A phenylalanine on a helix of the target, a bacterial BMC domain-containing protein, offers its ring to the CDR2 loop of a nanobody. Nearby lie a second phenylalanine, two acidic side chains and lysine-bearing strands. Nothing here is measured: all structures and binding effects are computational predictions.

Target sequence: MFALGFIETQGFTAVFEAIDSACKAANVEVIGKEKLGGGYVTVVIRGDVAAVKAAVEAGVAKVGGLGKLIAGHVIPRPSAAVLSLLPK

Starting nanobody: QVQLQESGGGVVGPGGSLRLACAFSGRTISDYDMAWFRQTPGEERDFVAAIDDDGDDTSYGDFVEGRFTITRDNAKNTVNLQMNFLKPEDTADYYCAAQIVSPRIGYKKYWGQGTQVTVSS

The two are predicted to dock like this:
Amino acid sequence: MFALGFIETQGFTAVFEAIDSACKAANVEVIGKEKLGGGYVTVVIRGDVAAVKAAVEAGVAKVGGLGKLIAGHVIPRPSAAVLSLLPK
Amino acid sequence: QVQLQESGGGVVGPGGSLRLACAFSGRTISDYDMAWFRQTPGEERDFVAAIDDDGDDTSYGDFVEGRFTITRDNAKNTVNLQMNFLKPEDTADYYCAAQIVSPRIGYKKYWGQGTQVTVSS
């Protein structure tokens, strides 16, 4: 089974950096990017729990250095409800 | 197959201006987020600027602060970086990048070959 990682930023400012840093840090798959309204963007990644944790940590660190980080989260065993809300 | 070709680099004095262009081919640019990065030898690439697929949102690295402007022209499949008030520290190879995330494609990132910008007194 897989974990999900979420990196939420203010605006589009860090999307390239967050995705790049996350993918360099661990073997993860980027499965979506969503504009949330109000200028916020969330990137969704998936992989095994250890990989997702490493990737989110790297992406959060990069975005935080840019001053645009809103949140970073890992869901180790996402429920069916969470999976139904993922980007199509 | 997506290909990126940068142009517009060159040598300029401090305080000068240059306009970089990135020609996007192989696919329609309108589906892609676009960015500029720069690199000096022996260092990792530094984020310069990005613009989202519809052009509504832009971002810049801390060192840019008001001096550079990224724009895109989806009809011409191009992205530009207007660089004003150039400093010697802006000397680098500048790379265009394209990024797409979608359920069908997943995540893909493409790089151009780079164009050299040299700011010398």

Numbering is sequential along each chain, with no antibody scheme. Initially, the binder's CDR2 surrounds target F12 and pairs three aspartates with target K35, while CDR3 covers target F16 and its neighbours. Each round makes swaps in the incumbent, the best binder so far, and is compared with it.

## Round 1

The swaps are D52→E + Y107→G. Predicted outcome: loss of affinity. In the incumbent, D52 rests against target F12 and forms a salt bridge with K35, while Y107 covers target I19, C23 and V30. The variant has no reliable pose. Glutamate moves the charge outward and glycine removes a whole ring, so either could be responsible. The starting design stays.

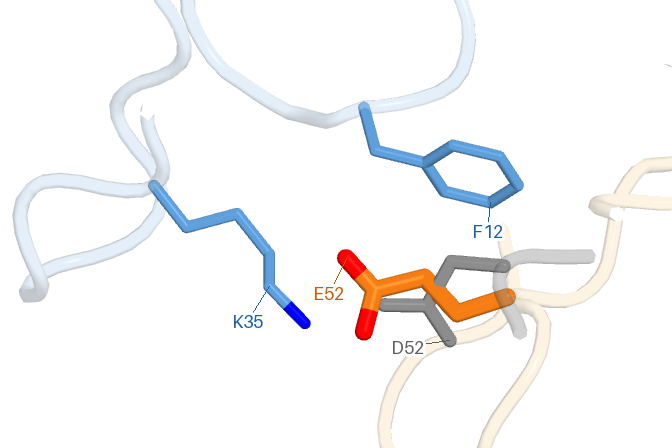
D52→E beside target F12 and K35, with the old side chain gray, the new one orange and target residues blue. In every panel, a dashed line is a polar contact in that particular model; the text goes by what most predictions agree on, which may be fewer bonds.

## Round 2

Carrying S59→Q + Q99→R, the binder is predicted to attach more firmly. In CDR2, S59 only leans on target T13. The longer glutamine touches G11 and F12 and hydrogen-bonds to T13 and the backbone of F12, T13 and L66. In CDR3, arginine keeps Q99's contact with target F16 and adds a salt bridge to E17. Either set of new polar contacts could explain the gain, and both swaps carry forward.

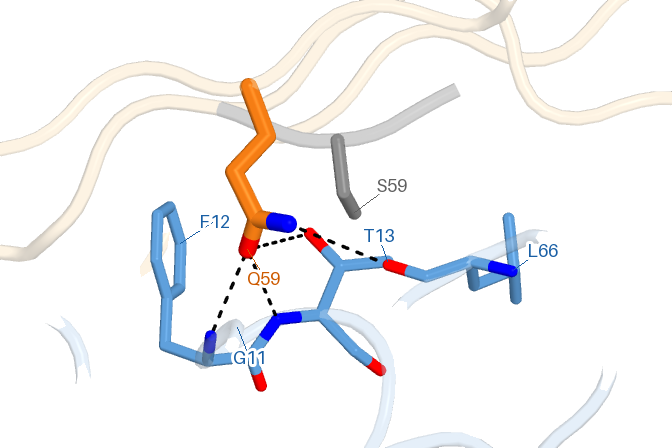
S59→Q with target G11, F12, T13 and L66.

## Round 3

The Y107→L + K108→G variant's modelled affinity probably rises above the incumbent's. Y107 lies against target F16, I19, D20 and V30, hydrogen-bonding to D20. Leucine gives up that bond and settles against F16, D20 and C23. K108 has no lasting target contact, and glycine just grazes F16. Binder V101 also shifts from target G32 and K33 toward F16 and I19, suggesting that CDR3 fits the helix better. Both swaps are kept.

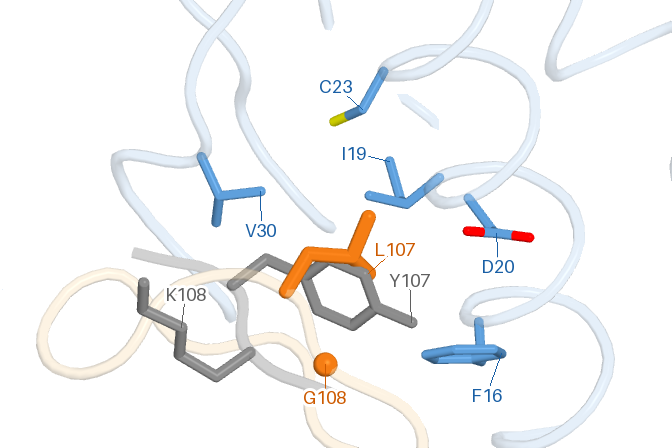
Y107→L + K108→G near target F16, I19, D20, C23 and V30.

## Round 4

The swaps are D33→T + S102→G. Predicted outcome: a large loss of affinity. Binder D33, in CDR1, touches target F12, and S102 brushes target V30. The variant cannot be placed with confidence. Losing an acid near target K33 may matter, as may loosening CDR3 with glycine.

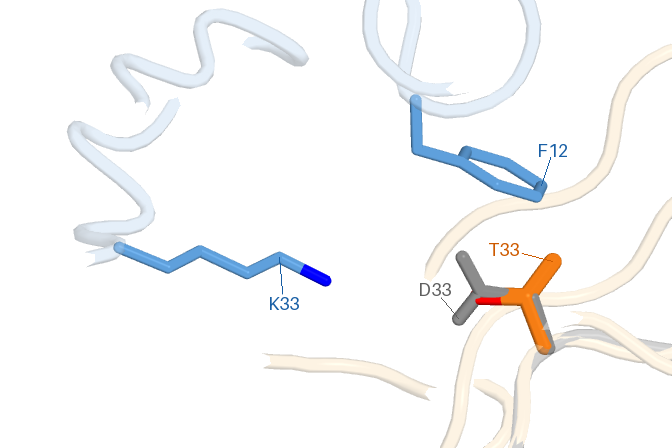
D33→T near target F12 and K33, with the variant laid onto the incumbent's pose.

## Round 5

With R99→F + S102→T, the binder is expected to hold much less firmly. Phenylalanine still meets target F16 but cannot replace arginine's salt bridge to E17. Threonine, like serine, only skims target V30, while binder V101 loses target F16 and V43. The missing charge pair is a plausible cause, though threonine could also disturb the loop.

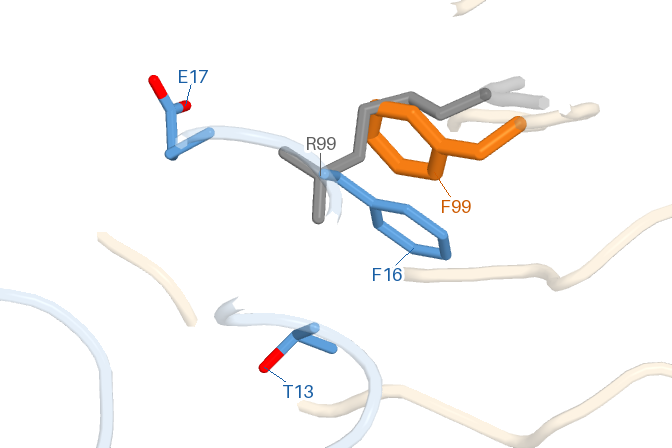
R99→F beside target T13, F16 and E17.

## Round 6

Computed affinity for D57→T + Q59→S probably sinks far below the incumbent's. Both original residues press on target F12, and Q59 hydrogen-bonds to the side chain and backbone of T13. No dependable pose emerges. Serine is likely too short for those bonds, but the branched threonine at 57 may share the blame.

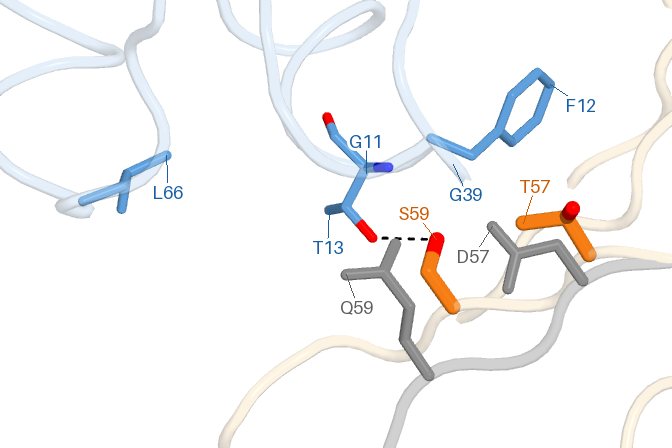
D57→T + Q59→S near target G11, F12, T13, G39 and L66.

## Round 7

This round makes A50→S + D57→N. Predicted outcome: a steep drop in affinity. A50 and D57 both border target F12, and the variant's placement is uncertain. The swaps look mild, but one puts a hydroxyl beside a hydrophobic ring and the other removes a charge.

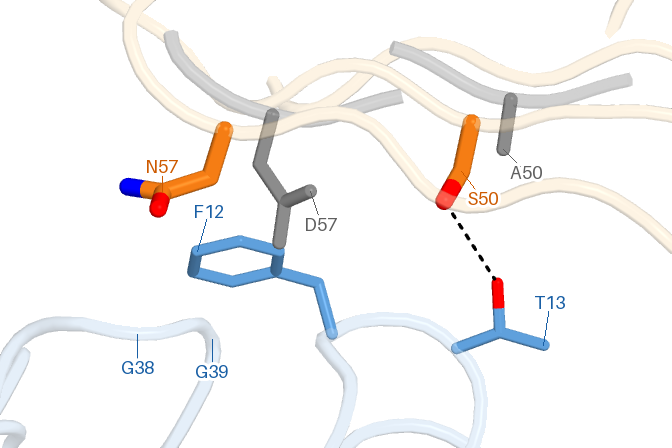
A50→S + D57→N near target F12, T13, G38 and G39.

## Round 8

Carrying A50→I + S102→M, the binder is predicted to attach far less firmly. Alanine's methyl meets target F12, while S102 hardly reaches target V30. Without a trustworthy pose, crowding by either larger side chain is only a guess. Alongside round 7, the result suggests that position 50 suits something both small and nonpolar.

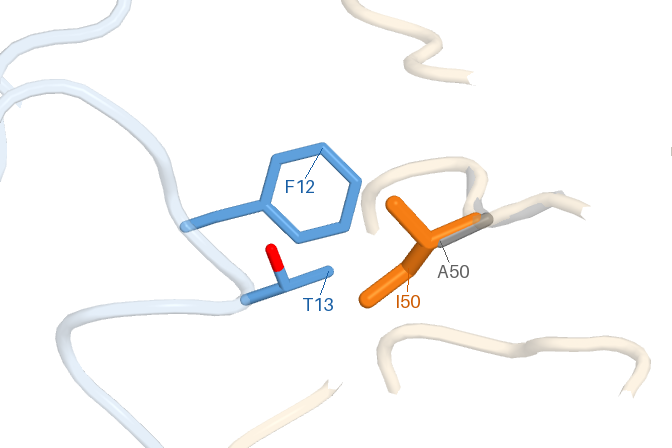
A50→I beside target F12 and T13, with the variant superimposed on the incumbent's pose.

## Round 9

The D54→N + P103→Y variant's modelled affinity probably falls well below the incumbent's. D54 forms a salt bridge with target K35, and P103 lies along the target strand at V30, I31 and G32. The variant finds no convincing pose. Asparagine gives up the charge pair, and tyrosine replaces a compact, rigid residue with a bulky one. Either may hurt.

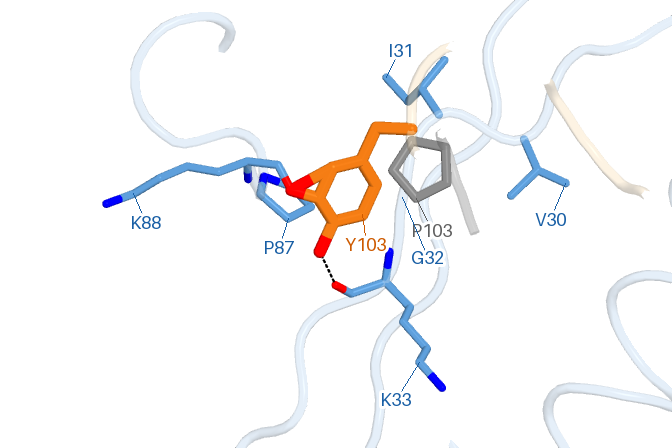
P103→Y beside target V30, I31, G32, K33, P87 and K88.

## Round 10

The swaps are D57→P + L107→I. Predicted outcome: a large loss of affinity. D57 flanks target F12, and L107 fits against target F16, D20 and C23. The new contacts cannot be read reliably. Proline may distort CDR2, while isoleucine branches nearer the backbone than leucine and may fit the helix poorly.

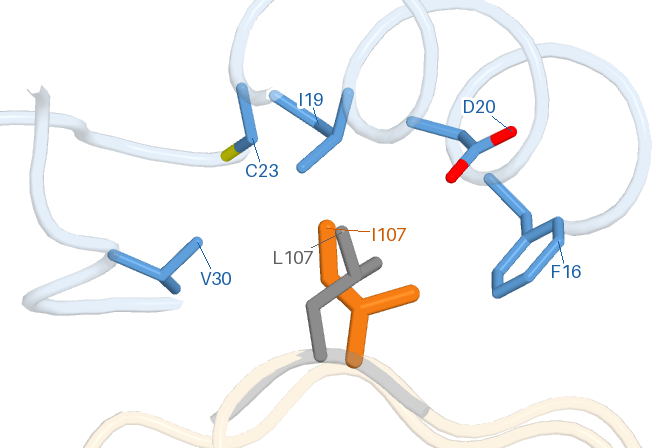
L107→I with target F16, I19, D20, C23 and V30.

## Round 11

With P103→G + L107→R, the binder is expected to attach much more weakly. The swaps remove the proline lying on target V30 to G32 and the leucine on target F16, D20 and C23, and leave no well-defined pose. Arginine might in principle pair with D20, but a charge on this largely nonpolar patch, or a floppier loop, could cost more.

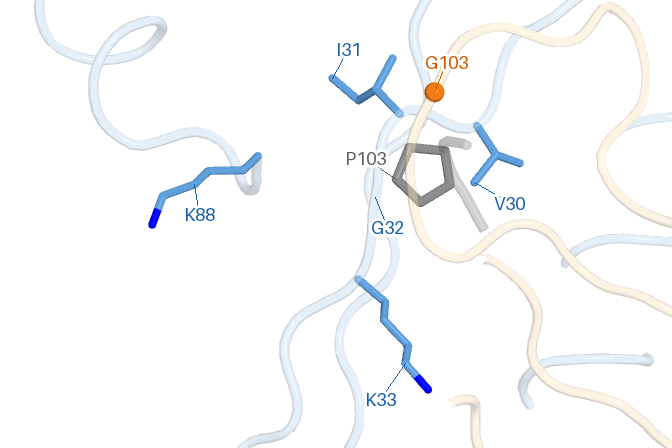
P103→G near target V30, I31, G32, K33 and K88.

## Round 12

The V101→M + P103→K variant's predicted affinity probably stays level with the incumbent's. Methionine keeps valine's contacts with target F16, I19 and V43 but loses V30. Lysine retains only I31 of proline's three strand contacts. Binder D33 gains a salt bridge to target K33, which may compensate. Proline thus seems dispensable, at least in this pairing, but neither swap is adopted.

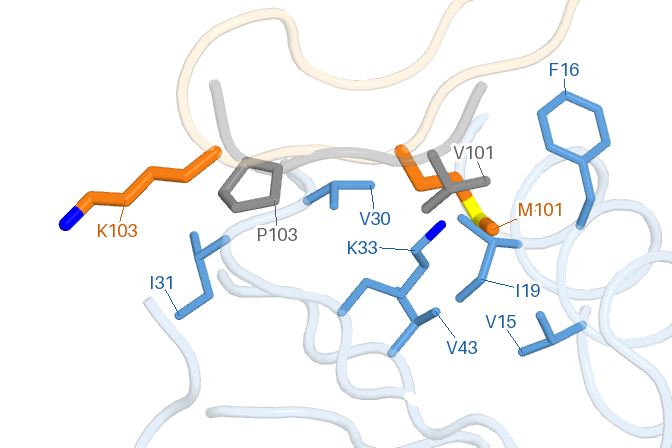
V101→M + P103→K among target F16, I19, V30, I31, K33 and V43.

## Round 13

This round makes I51→V + K109→Q. Predicted outcome: gain of affinity. Position 51 only grazes target F12, before and after. K109 touches target F16 and pairs with D20, but also sits near the like charge of target K24. Glutamine keeps the F16 contact and drops both charge interactions. Relief from repulsion may outweigh the lost bridge, although valine could contribute. Both swaps enter the incumbent.

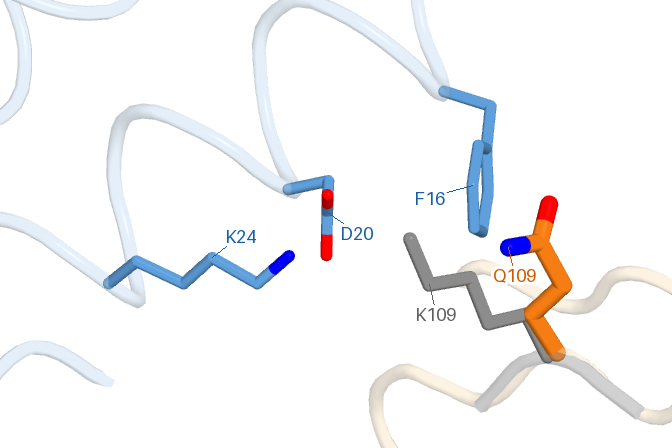
K109→Q with target F16, D20 and K24.

## Round 14

Carrying D52→T + G108→M, the binder is predicted to attach far less firmly. D52 serves both target F12 and K35, whereas G108 scarcely meets target F16. The variant has no credible pose. Threonine cannot form the salt bridge, and methionine may crowd a spot where glycine fits.

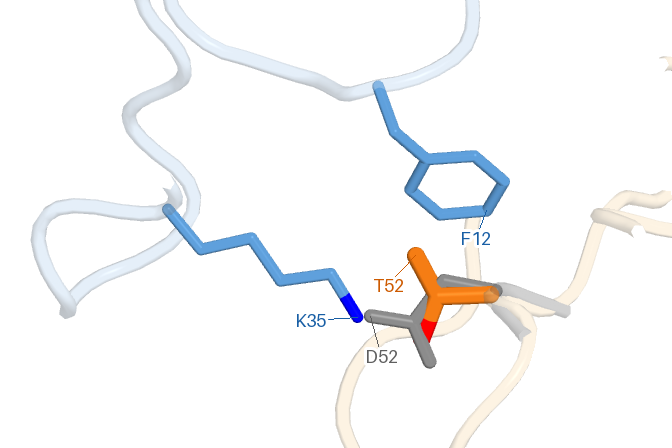
D52→T near target F12 and K35, with the variant overlaid on the incumbent's pose.

## Round 15

Computed affinity for A50→Y + L107→Y probably sinks far below the incumbent's. A50 abuts target F12, and L107 now covers target F16, I19, D20 and C23. The variant's pose is unresolved. Tyrosine fits at 107 in earlier designs, so a ring in alanine's small space is the more obvious suspect.

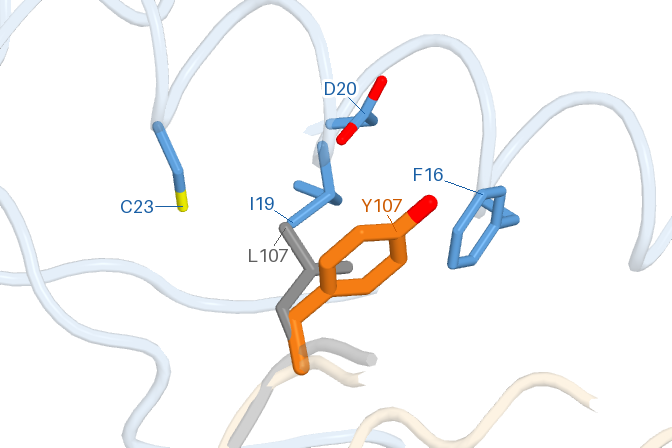
L107→Y near target F16, I19, D20 and C23, with the variant laid onto the incumbent's pose.

## Round 16

The swaps are D57→N + L107→Y. Predicted outcome: a large loss of affinity. Asparagine still touches target F12. Tyrosine keeps target F16 and I19 but trades D20 and C23 for V30. Elsewhere, binder R99 loses its bridge to target E17, V101 leaves target V43 and P103 leaves target I31. The ring may displace CDR3, but D57→N also appears in round 7's predicted loss and cannot be cleared.

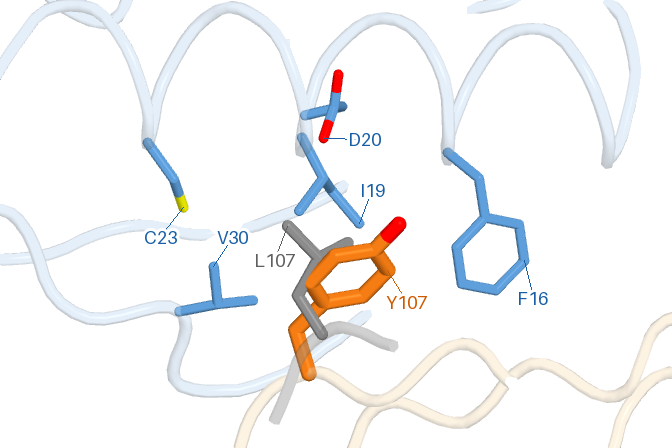
L107→Y against target F16, I19, D20, C23 and V30.

## Round 17

With D52→Y + D54→E, the binder is expected to hold much less firmly. Both aspartates pair with target K35, and D52 also touches F12. The variant cannot be docked confidently. Tyrosine removes a charge and adds bulk, while glutamate lengthens the other acid. Together with rounds 1 and 14, this hints that both length and charge matter at 52.

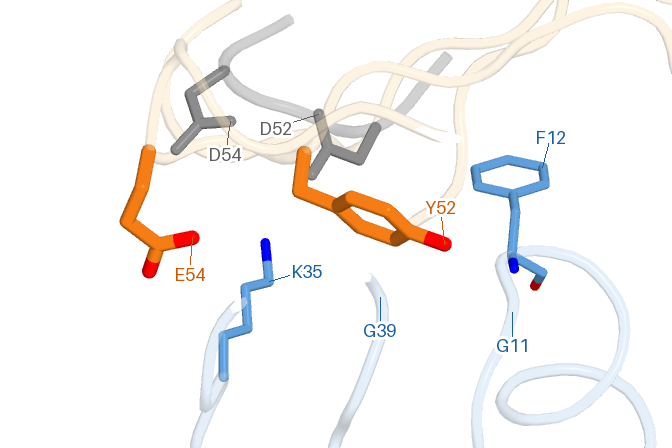
D52→Y + D54→E near target G11, F12, K35 and G39.

## The resulting design

The best design overall comes from round 13 and carries I51→V + S59→Q + Q99→R + Y107→L + K108→G + K109→Q. Its modelled interface is confident, and it is predicted to bind far better than the start.

Final sequence: QVQLQESGGGVVGPGGSLRLACAFSGRTISDYDMAWFRQTPGEERDFVAAVDDDGDDTQYGDFVEGRFTITRDNAKNTVNLQMNFLKPEDTADYYCAARIVSPRIGLGQYWGQGTQVTVSS

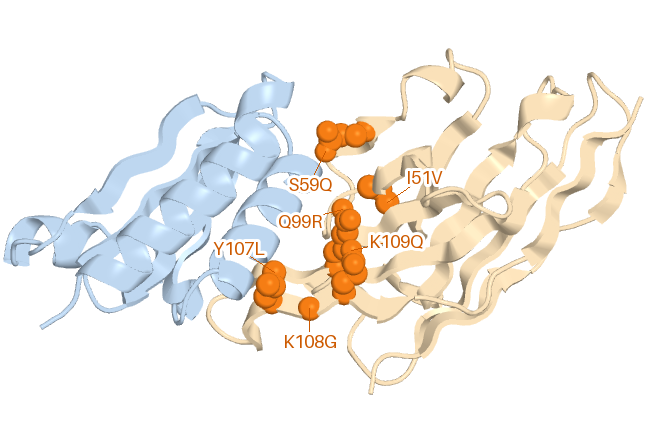
The final complex, with the target pale blue, the binder pale orange and side chains that differ from the start as orange spheres.

Because swaps come in pairs, single-position preferences are inferences. Around target F12, the predictions favor a small nonpolar A50, aspartates at binder positions 33, 52 and 57, and a Q59 long enough to hydrogen-bond to target T13 and the nearby backbone. Target K35 is best met by the short acids D52, D53 and D54.

Around target F16, they favor R99 reaching target E17, a hydrophobic valine or methionine at 101, leucine at 107, glycine at 108 and a neutral Q109 near target K24. Proline at 103 covers the target strand, with lysine tolerated alongside M101. They weigh against bulk or polarity at 50, altering the aspartates around F12 and K35, shortening Q59, removing the charge at 99, and replacing L107 with a ring, a charge or a differently branched side chain.